The target is a bacterial 4Fe-4S ferredoxin-type domain-containing protein.

Target sequence: MGAERPAGEKEAPVKKGFVITETCIGCGKCARVCPQQCVEPGTPYRIAQEHCLHCGLCFENCPVLAIERRNEK

Starting nanobody, numbered sequentially along the chain: QVQLVESGGGLVQAGDSLRLSCAASGLTDSILRMGWFRQAPGREREFVASIRISNGETYGTDSVKGRFAISRDNAKNTMYLQMNSLKPEDTAVYYCAAAVRLGSYEYEKYWGQGTQVTVSS

Predicted starting complex, target first:
């Protein structure tokens, strides 16, 4: 899995969302840190992708490492 | 990139202790959080414990709370899992994982190869 991005990164990548996987324990930390308040309760918690600004705070603050970068459309 | 190498697994008796190590290399300054997962035969991989690199804050799953302790040696870029009072149900392959931010829009999880822990009754 490559970590470096080509020159296109300068134009704000078209895909940079996150998904909360089944590892989620339902602690709610991702929802509490989200500045857009677009993370909803569930098992797992869900990110309302249309409101997500892709800041990565949920990824960084998930204590069980349940959040992965989404690489779709 | 980040590479993770686990070590310290083995065969032990119930009640014994083991310490697992995870050595990180590569872009280690980019690691936000490290953790341990385990996968027993016929089961899905499950979270065990994690440590936040910036402040040392730890979290552990209920089934290992009080028995396992996660820690990190900053000088060696190595994370540890101290496993005490081991039970046969702790038998699994243990994986090291790292949550990494490589750039403003680059977030990745990296995994080690795993190390086998077998606890006989």
């Amino acid at each position: 899995m490559g970590a470096e991005r080509p020159a296109g990164e300068k134009e704000a990548p078209v895909k940079k969302g996150f998904v909360i996987t089944e590892t989620c324990i339902g602690c709610g930390k991702c929802a509490r840190v989200c500045p857009q308040q677009c993370v909803e309760p569930g098992t797992p918690y869900r990110i309302a992708q249309e409101h997500c600004l892709h800041c990565g705070l949920c990824f960084e603050n998930c204590p069980v490492l349940a959040i992965e970068r989404r690489n779709e459309k | 990139q980040v590479q993770l190498v686990e070590s310290g697994g083995g065969l032990v008796q119930a009640g014994d202790s083991l310490r697992l190590s995870c050595a990180a290399s590569g872009l280690t300054d980019s690691i936000l959080r490290m953790g341990w997962f385990r996968q027993a035969p016929g089961r899905e991989r499950e979270f065990v414990a994690s440590i936040r690199i910036s402040n040392g804050e730890t979290y552990g799953t209920d089934s290992v709370k009080g028995r396992f302790a996660i820690s990190r040696d900053n000088a060696k870029n190595t994370m540890y899992l101290q496993m005490n009072s081991l039970k046969p149900e702790d038998t699994a392959v243990y994986y090291c994982a790292a949550a990494v931010r490589l750039g403003s829009y680059e977030y990745e999880k990296y995994w080690g190869q795993g190390t086998q822990v077998t606890v006989s009754s």

All structures and binding effects described here are computed, not measured.

What does L32K do in the binder's CDR1? The modelled interface is about as good as before, and the starting design remains the parent. Leu32 rests against the target's Phe59 and Glu60, whereas lysine keeps only Glu60 and forms no salt bridge with it. The binder's Arg52 loses its own bridge to Glu60 while Tyr107 gains contacts, so the changes may cancel.

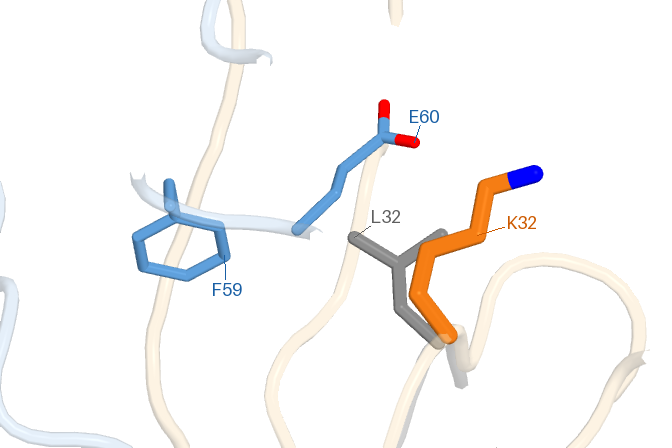
L32K beside the target's Phe59 and Glu60, with the old side chain gray, the new one orange and target residues blue. These views use one predicted model apiece and draw its polar contacts as dashes; the description keeps to bonds found in a majority of the models.

How does A97W, at the base of CDR3, fare? It is disfavored by the calculation. Alanine only grazes the target's Leu65. Tryptophan lies against it, but the pose shifts and the binder's Leu32 leaves the target's Phe59 and Glu60. The large ring probably finds room only by displacing the binder.

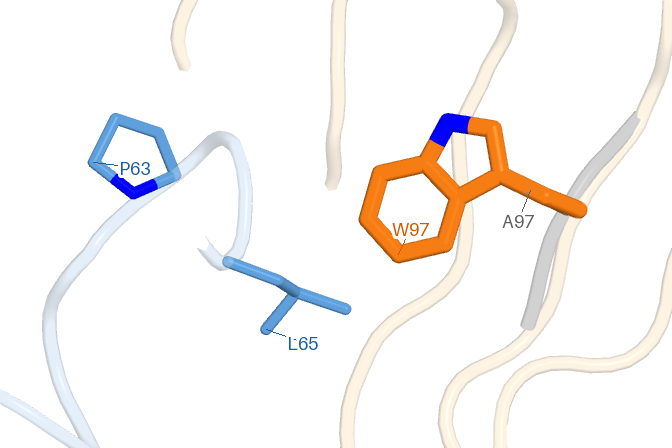
A97W near the target's Pro63 and Leu65, with the old binder laid onto the new pose.

What follows from A99N in CDR3? The modelled interface improves, and this design becomes the parent. Like alanine, asparagine sits against the target's Phe59 and Leu65. The binder's Tyr107 gains a hydrogen bond to the target's Glu60, while Arg52 gives up its bonds to Glu60 and Asn61. A compact polar side chain seems to fit here, though the benefit may come through neighboring residues.

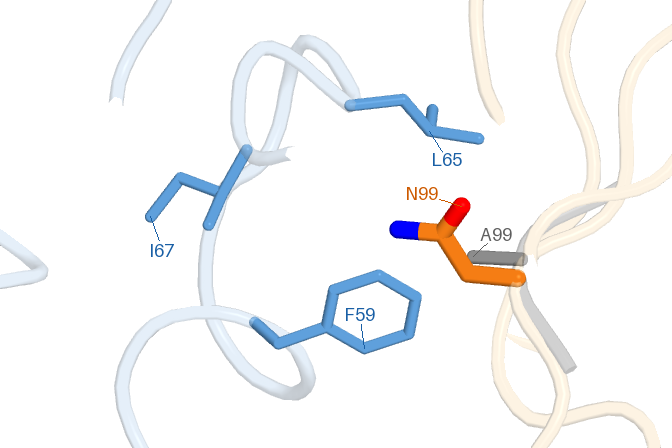
A99N with the target's Phe59, Leu65 and Ile67.

Further along CDR3, what is the effect of Y107Q? The substitution is expected to enhance affinity and is carried forward. Glutamine loses tyrosine's contact with the target's Phe18 but still lies along Gly56, Phe59 and Glu60. It also preserves the hydrogen bonds to the Cys55 backbone and Glu60, and the one from its own backbone to Arg69. The binder's Arg101 now reaches Glu60. A slimmer side chain may supply the same bonds while letting the loop settle.

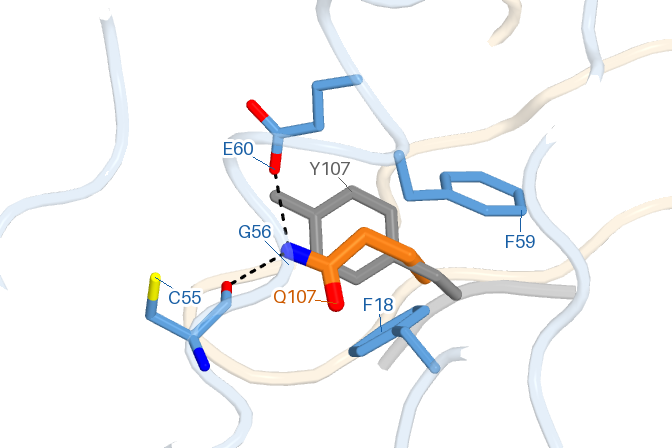
Y107Q among the target's Phe18, Cys55, Gly56, Phe59 and Glu60.

What happens when CDR3 receives Y105S/E108K/K109V? The modelled interface deteriorates sharply. Serine gives up Tyr105's contacts with the target's His54 and Cys55. Reversing the charge at 108 removes a salt bridge to the target's Arg69. Valine touches Leu65 but lacks Lys109's bridge to Glu68 and its hydrogen bonds to the Leu65 and Ile67 backbone. Any of these losses could matter, and this step cannot separate them.

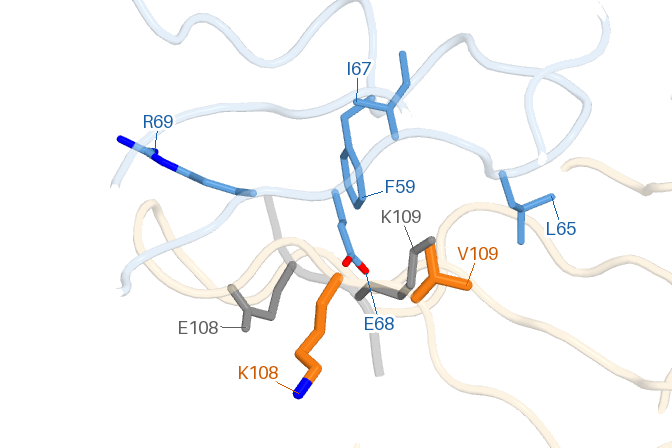
K109V and E108K facing the target's Phe59, Leu65, Ile67, Glu68 and Arg69.

How does the parent respond to N99K? The calculation strongly disfavors it. In the parent, Asn99 fits against the target's Phe59 and Leu65 and hydrogen-bonds to the Phe59 backbone. With lysine, no reliable binding arrangement emerges, so there are no new contacts to compare. A long, positively charged chain is plausibly hard to accommodate here.

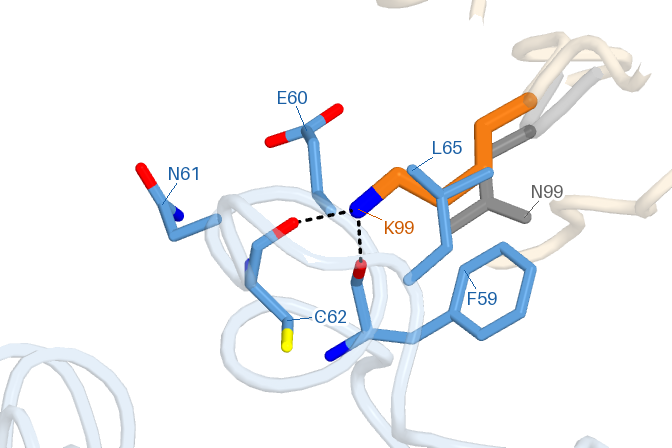
N99K near the target's Phe59, Glu60, Asn61, Cys62 and Leu65.

Turning to CDR2, what does S50W do? It is expected to reduce affinity greatly. Ser50 donates a hydrogen bond to the backbone of the target's Pro63, and the tryptophan variant cannot be placed on the target with confidence. Serine's hydroxyl suits a close approach to the main chain, where a bulky ring would probably collide.

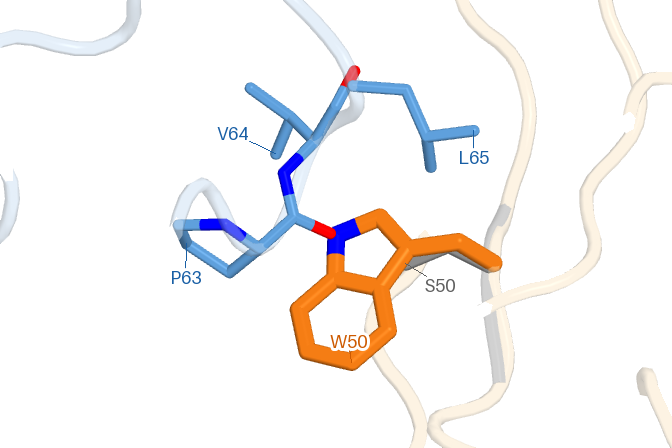
S50W by the target's Pro63, Val64 and Leu65, with the variant laid onto the earlier design's pose.

What comes of R33F/M34E/N99D, spanning CDR1 and CDR3? The combination is favored by the calculation and becomes the parent. Phenylalanine loses Arg33's hydrogen bond to the target's Cys62 backbone, but keeps the contacts with Cys62, Pro63 and Leu65 and adds Asn61. A ring plausibly suits this largely nonpolar loop. Glu34, like methionine, only brushes Leu65. Asp99 stays against Phe59 and Leu65 without asparagine's hydrogen bond, and the binder's Lys109 loses its bridge to the target's Glu68. The gain belongs to the three substitutions jointly.

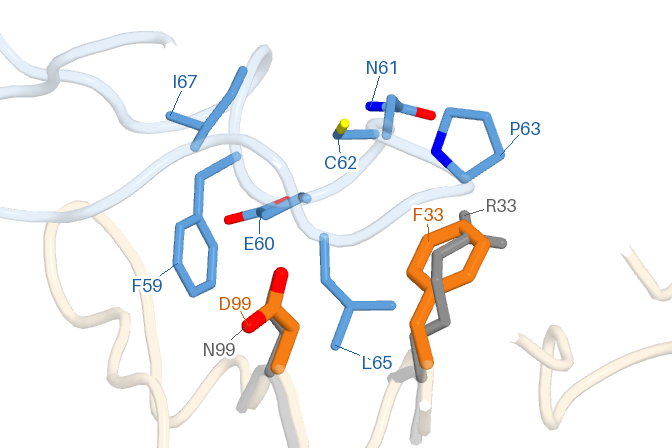
R33F and N99D along the target's Phe59 to Pro63, Leu65 and Ile67.

How does L32A/F33Q/Y59K, in CDR1 and CDR2, compare? Affinity is expected to fall steeply. Ala32 scarcely reaches the target's Glu60, which leucine touched. Gln33 hydrogen-bonds to the backbone of the target's Phe59, Glu60 and Cys62, but of the ring's packing partners it retains only Leu65. Replacing the binder's Tyr59 with lysine leaves just faint contact with the target's Ile25 and Val64. The new hydrogen bonds apparently do not repay the combined loss of packing.

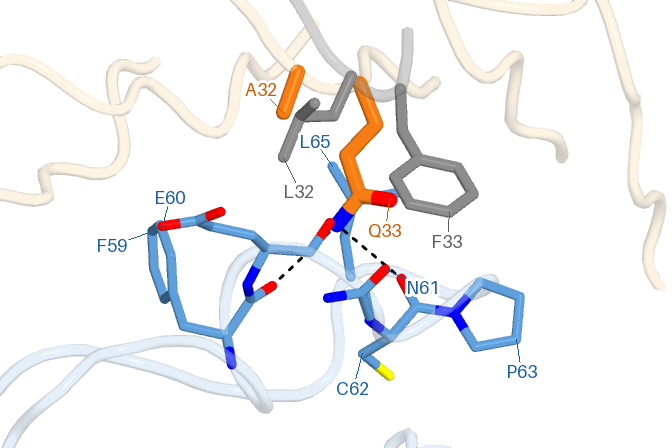
F33Q and L32A beside the target's Phe59 to Pro63 and Leu65.

What is the result of Y59F/D99V/R101H, in CDR2 and CDR3? The modelled interface deteriorates markedly. Phenylalanine at binder position 59 keeps the target's Val64 but loses Ile25. Val99 retains aspartate's partners and adds Glu60. His101 still touches Glu60, but offers a hydrogen bond where arginine made a salt bridge. Weaker charge pairing there could contribute, as could either of the other substitutions.

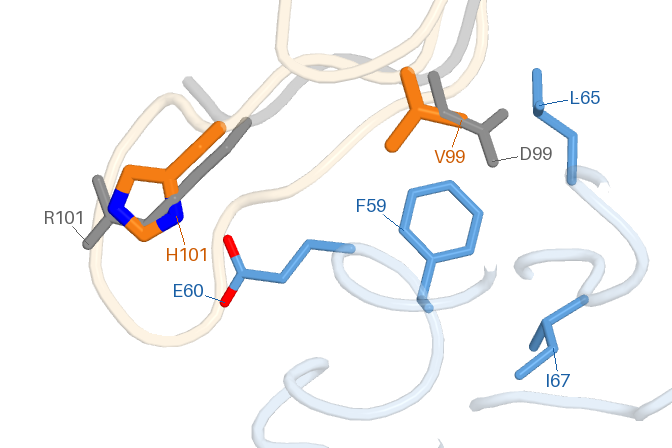
D99V and R101H with the target's Phe59, Glu60, Leu65 and Ile67.

What does F33N do by itself? The calculation disfavors it. Asparagine keeps the target's Leu65 but loses Asn61, Cys62 and Pro63. The design ranks lower even though the binder's Glu57 gains a salt bridge to the target's Lys29 and Arg52 no longer sits close to that like charge. This single substitution suggests that covering the target's loop is valuable at position 33.

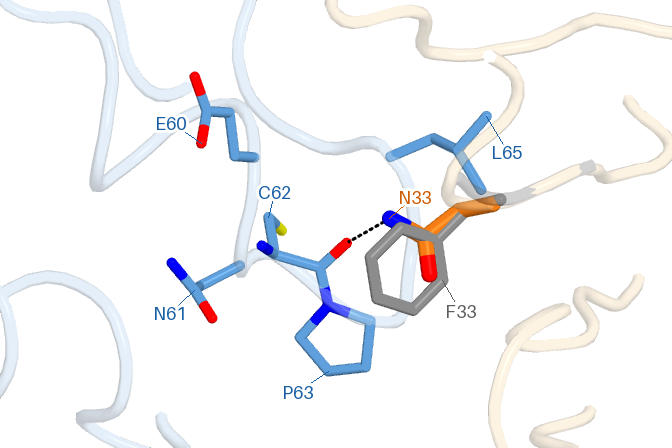
F33N next to the target's Glu60 to Pro63 and Leu65.

And K109L, in CDR3? A large drop in affinity is predicted. Leucine touches the target's Phe59 and Leu65, but lysine's hydrogen bonds to the Leu65 and Ile67 backbone disappear. The binder's Glu108 also loses its bridge to Arg69, and its Tyr59 leaves Ile25 and Val64 for Pro63. Lysine's amino group probably anchors the loop to backbone carbonyls, which a hydrocarbon side chain cannot do.

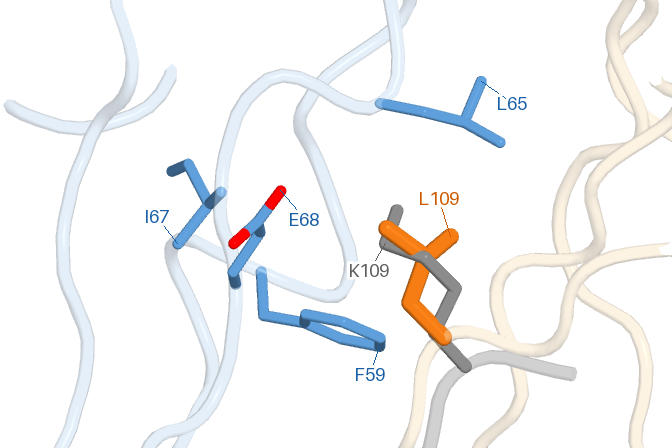
K109L facing the target's Phe59, Leu65, Ile67 and Glu68.

What happens with V100F/Q107I/K109Q, all in CDR3? The set is heavily disfavored by the calculation. No dependable pose is found, so only the parent's contacts offer clues. Val100 has just a glancing contact with the target's Phe59, while Gln107 and Lys109 both hydrogen-bond to the target. Isoleucine has no polar group and glutamine lacks lysine's charge, so both attachments may weaken together, though the added bulk at 100 could also matter.

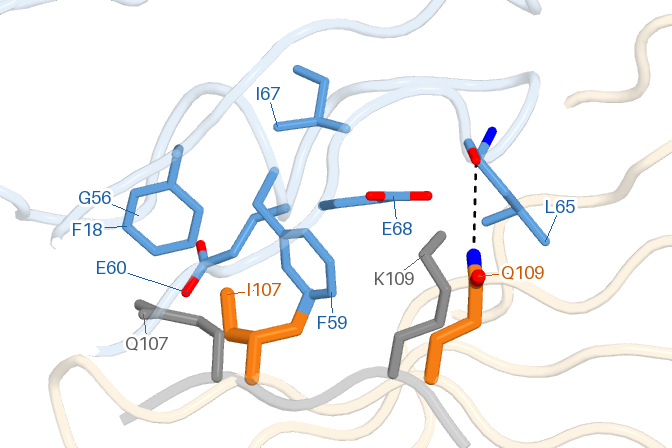
Q107I and K109Q near the target's Phe18, Gly56, Phe59, Glu60, Leu65, Ile67 and Glu68.

Where does Y59R in CDR2 leave the design? The modelled interface is essentially unchanged in quality, and the parent stays. Arginine keeps tyrosine's contact with the target's Ile25 and exchanges Val64 for Pro63. Its long chain and flat end can apparently cover this nonpolar patch about as well as a ring.

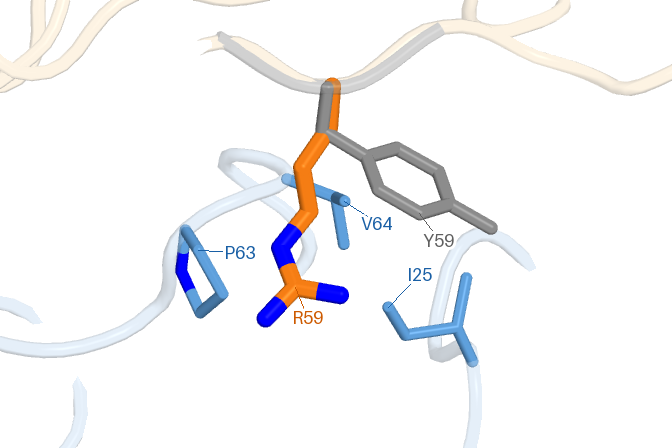
Y59R against the target's Ile25, Pro63 and Val64.

How does F33Q/D99P/Q107Y, in CDR1 and CDR3, turn out? It is expected to reduce affinity substantially. Gln33 bonds to the target's Glu60 and Cys62 backbone but keeps only Leu65 from the ring's packing. Pro99 touches the same residues as aspartate, although proline may constrain the loop. Tyr107 regains the target's Phe18 but lacks the backbone bond to Arg69, and the binder's Arg101 no longer lies against Glu60. The result agrees with the single substitutions at 33 and 107, but the share of each is unknown.

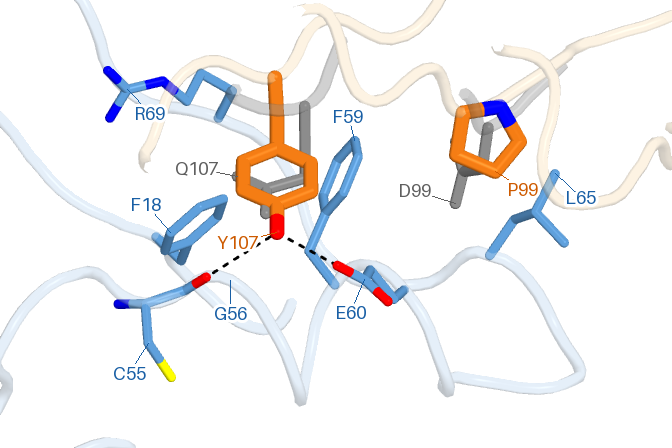
Q107Y and D99P among the target's Phe18, Cys55, Gly56, Phe59, Glu60, Leu65 and Arg69.

What does Q107W do in CDR3? The modelled interface deteriorates. Tryptophan spreads further, reaching the target's Phe18, and keeps the hydrogen bond to Glu60, but those to Cys55 and Arg69 are gone. The binder's Tyr105 leaves His54 and Cys55, and Glu108 loses its bridge to Arg69. Since glutamine also outperforms tyrosine, a large ring here probably costs its neighbors more than it gains.

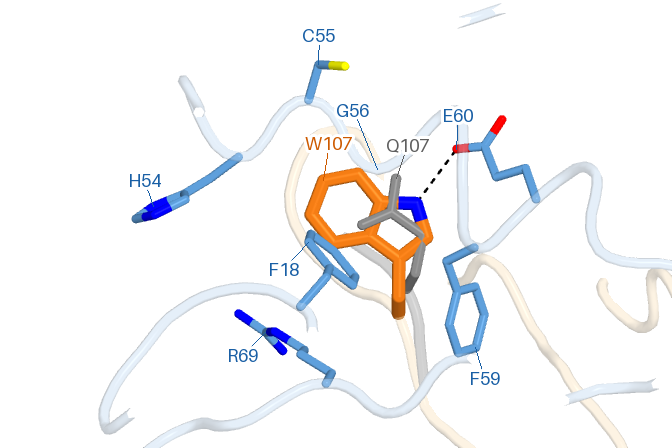
Q107W among the target's Phe18, His54, Cys55, Gly56, Phe59, Glu60 and Arg69.

The best design overall comes from the eighth step and differs from the start by R33F/M34E/A99D/Y107Q. The calculation favors it by a wide margin over the starting nanobody and models its interface with confidence.

Final sequence: QVQLVESGGGLVQAGDSLRLSCAASGLTDSILFEGWFRQAPGREREFVASIRISNGETYGTDSVKGRFAISRDNAKNTMYLQMNSLKPEDTAVYYCAADVRLGSYEQEKYWGQGTQVTVSS

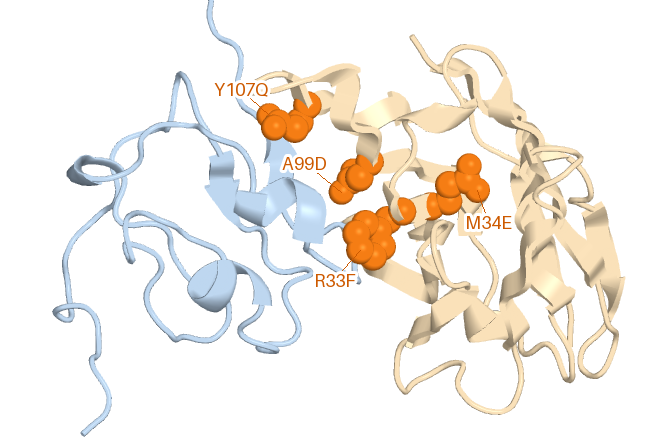
The whole final complex, with the target pale blue, the binder pale orange and the side chains that differ from the start as orange spheres.

The predictions favor a binder that covers the target's Phe59 and its Pro63 to Leu65 loop while hydrogen-bonding to exposed backbone. In CDR3, they favor glutamine at 107 for the target's Cys55 and Glu60, lysine at 109 for the Leu65 and Ile67 backbone, and a compact polar residue at 99, with asparagine tested alone and aspartate only in combination. The binder's Arg101 and Glu108 pair with the target's Glu60 and Arg69, and Tyr105 covers His54 and Cys55, though none was varied alone. Elsewhere, the calculation supports phenylalanine at binder position 33, serine at 50, and tyrosine or arginine at 59.

It disfavors tryptophan at binder positions 50 and 97, large rings at 107, lysine at 99, leucine at 109 and a short amide at 33. Across these steps, an added contact is not expected to help when it disturbs the packing and hydrogen bonds already in place.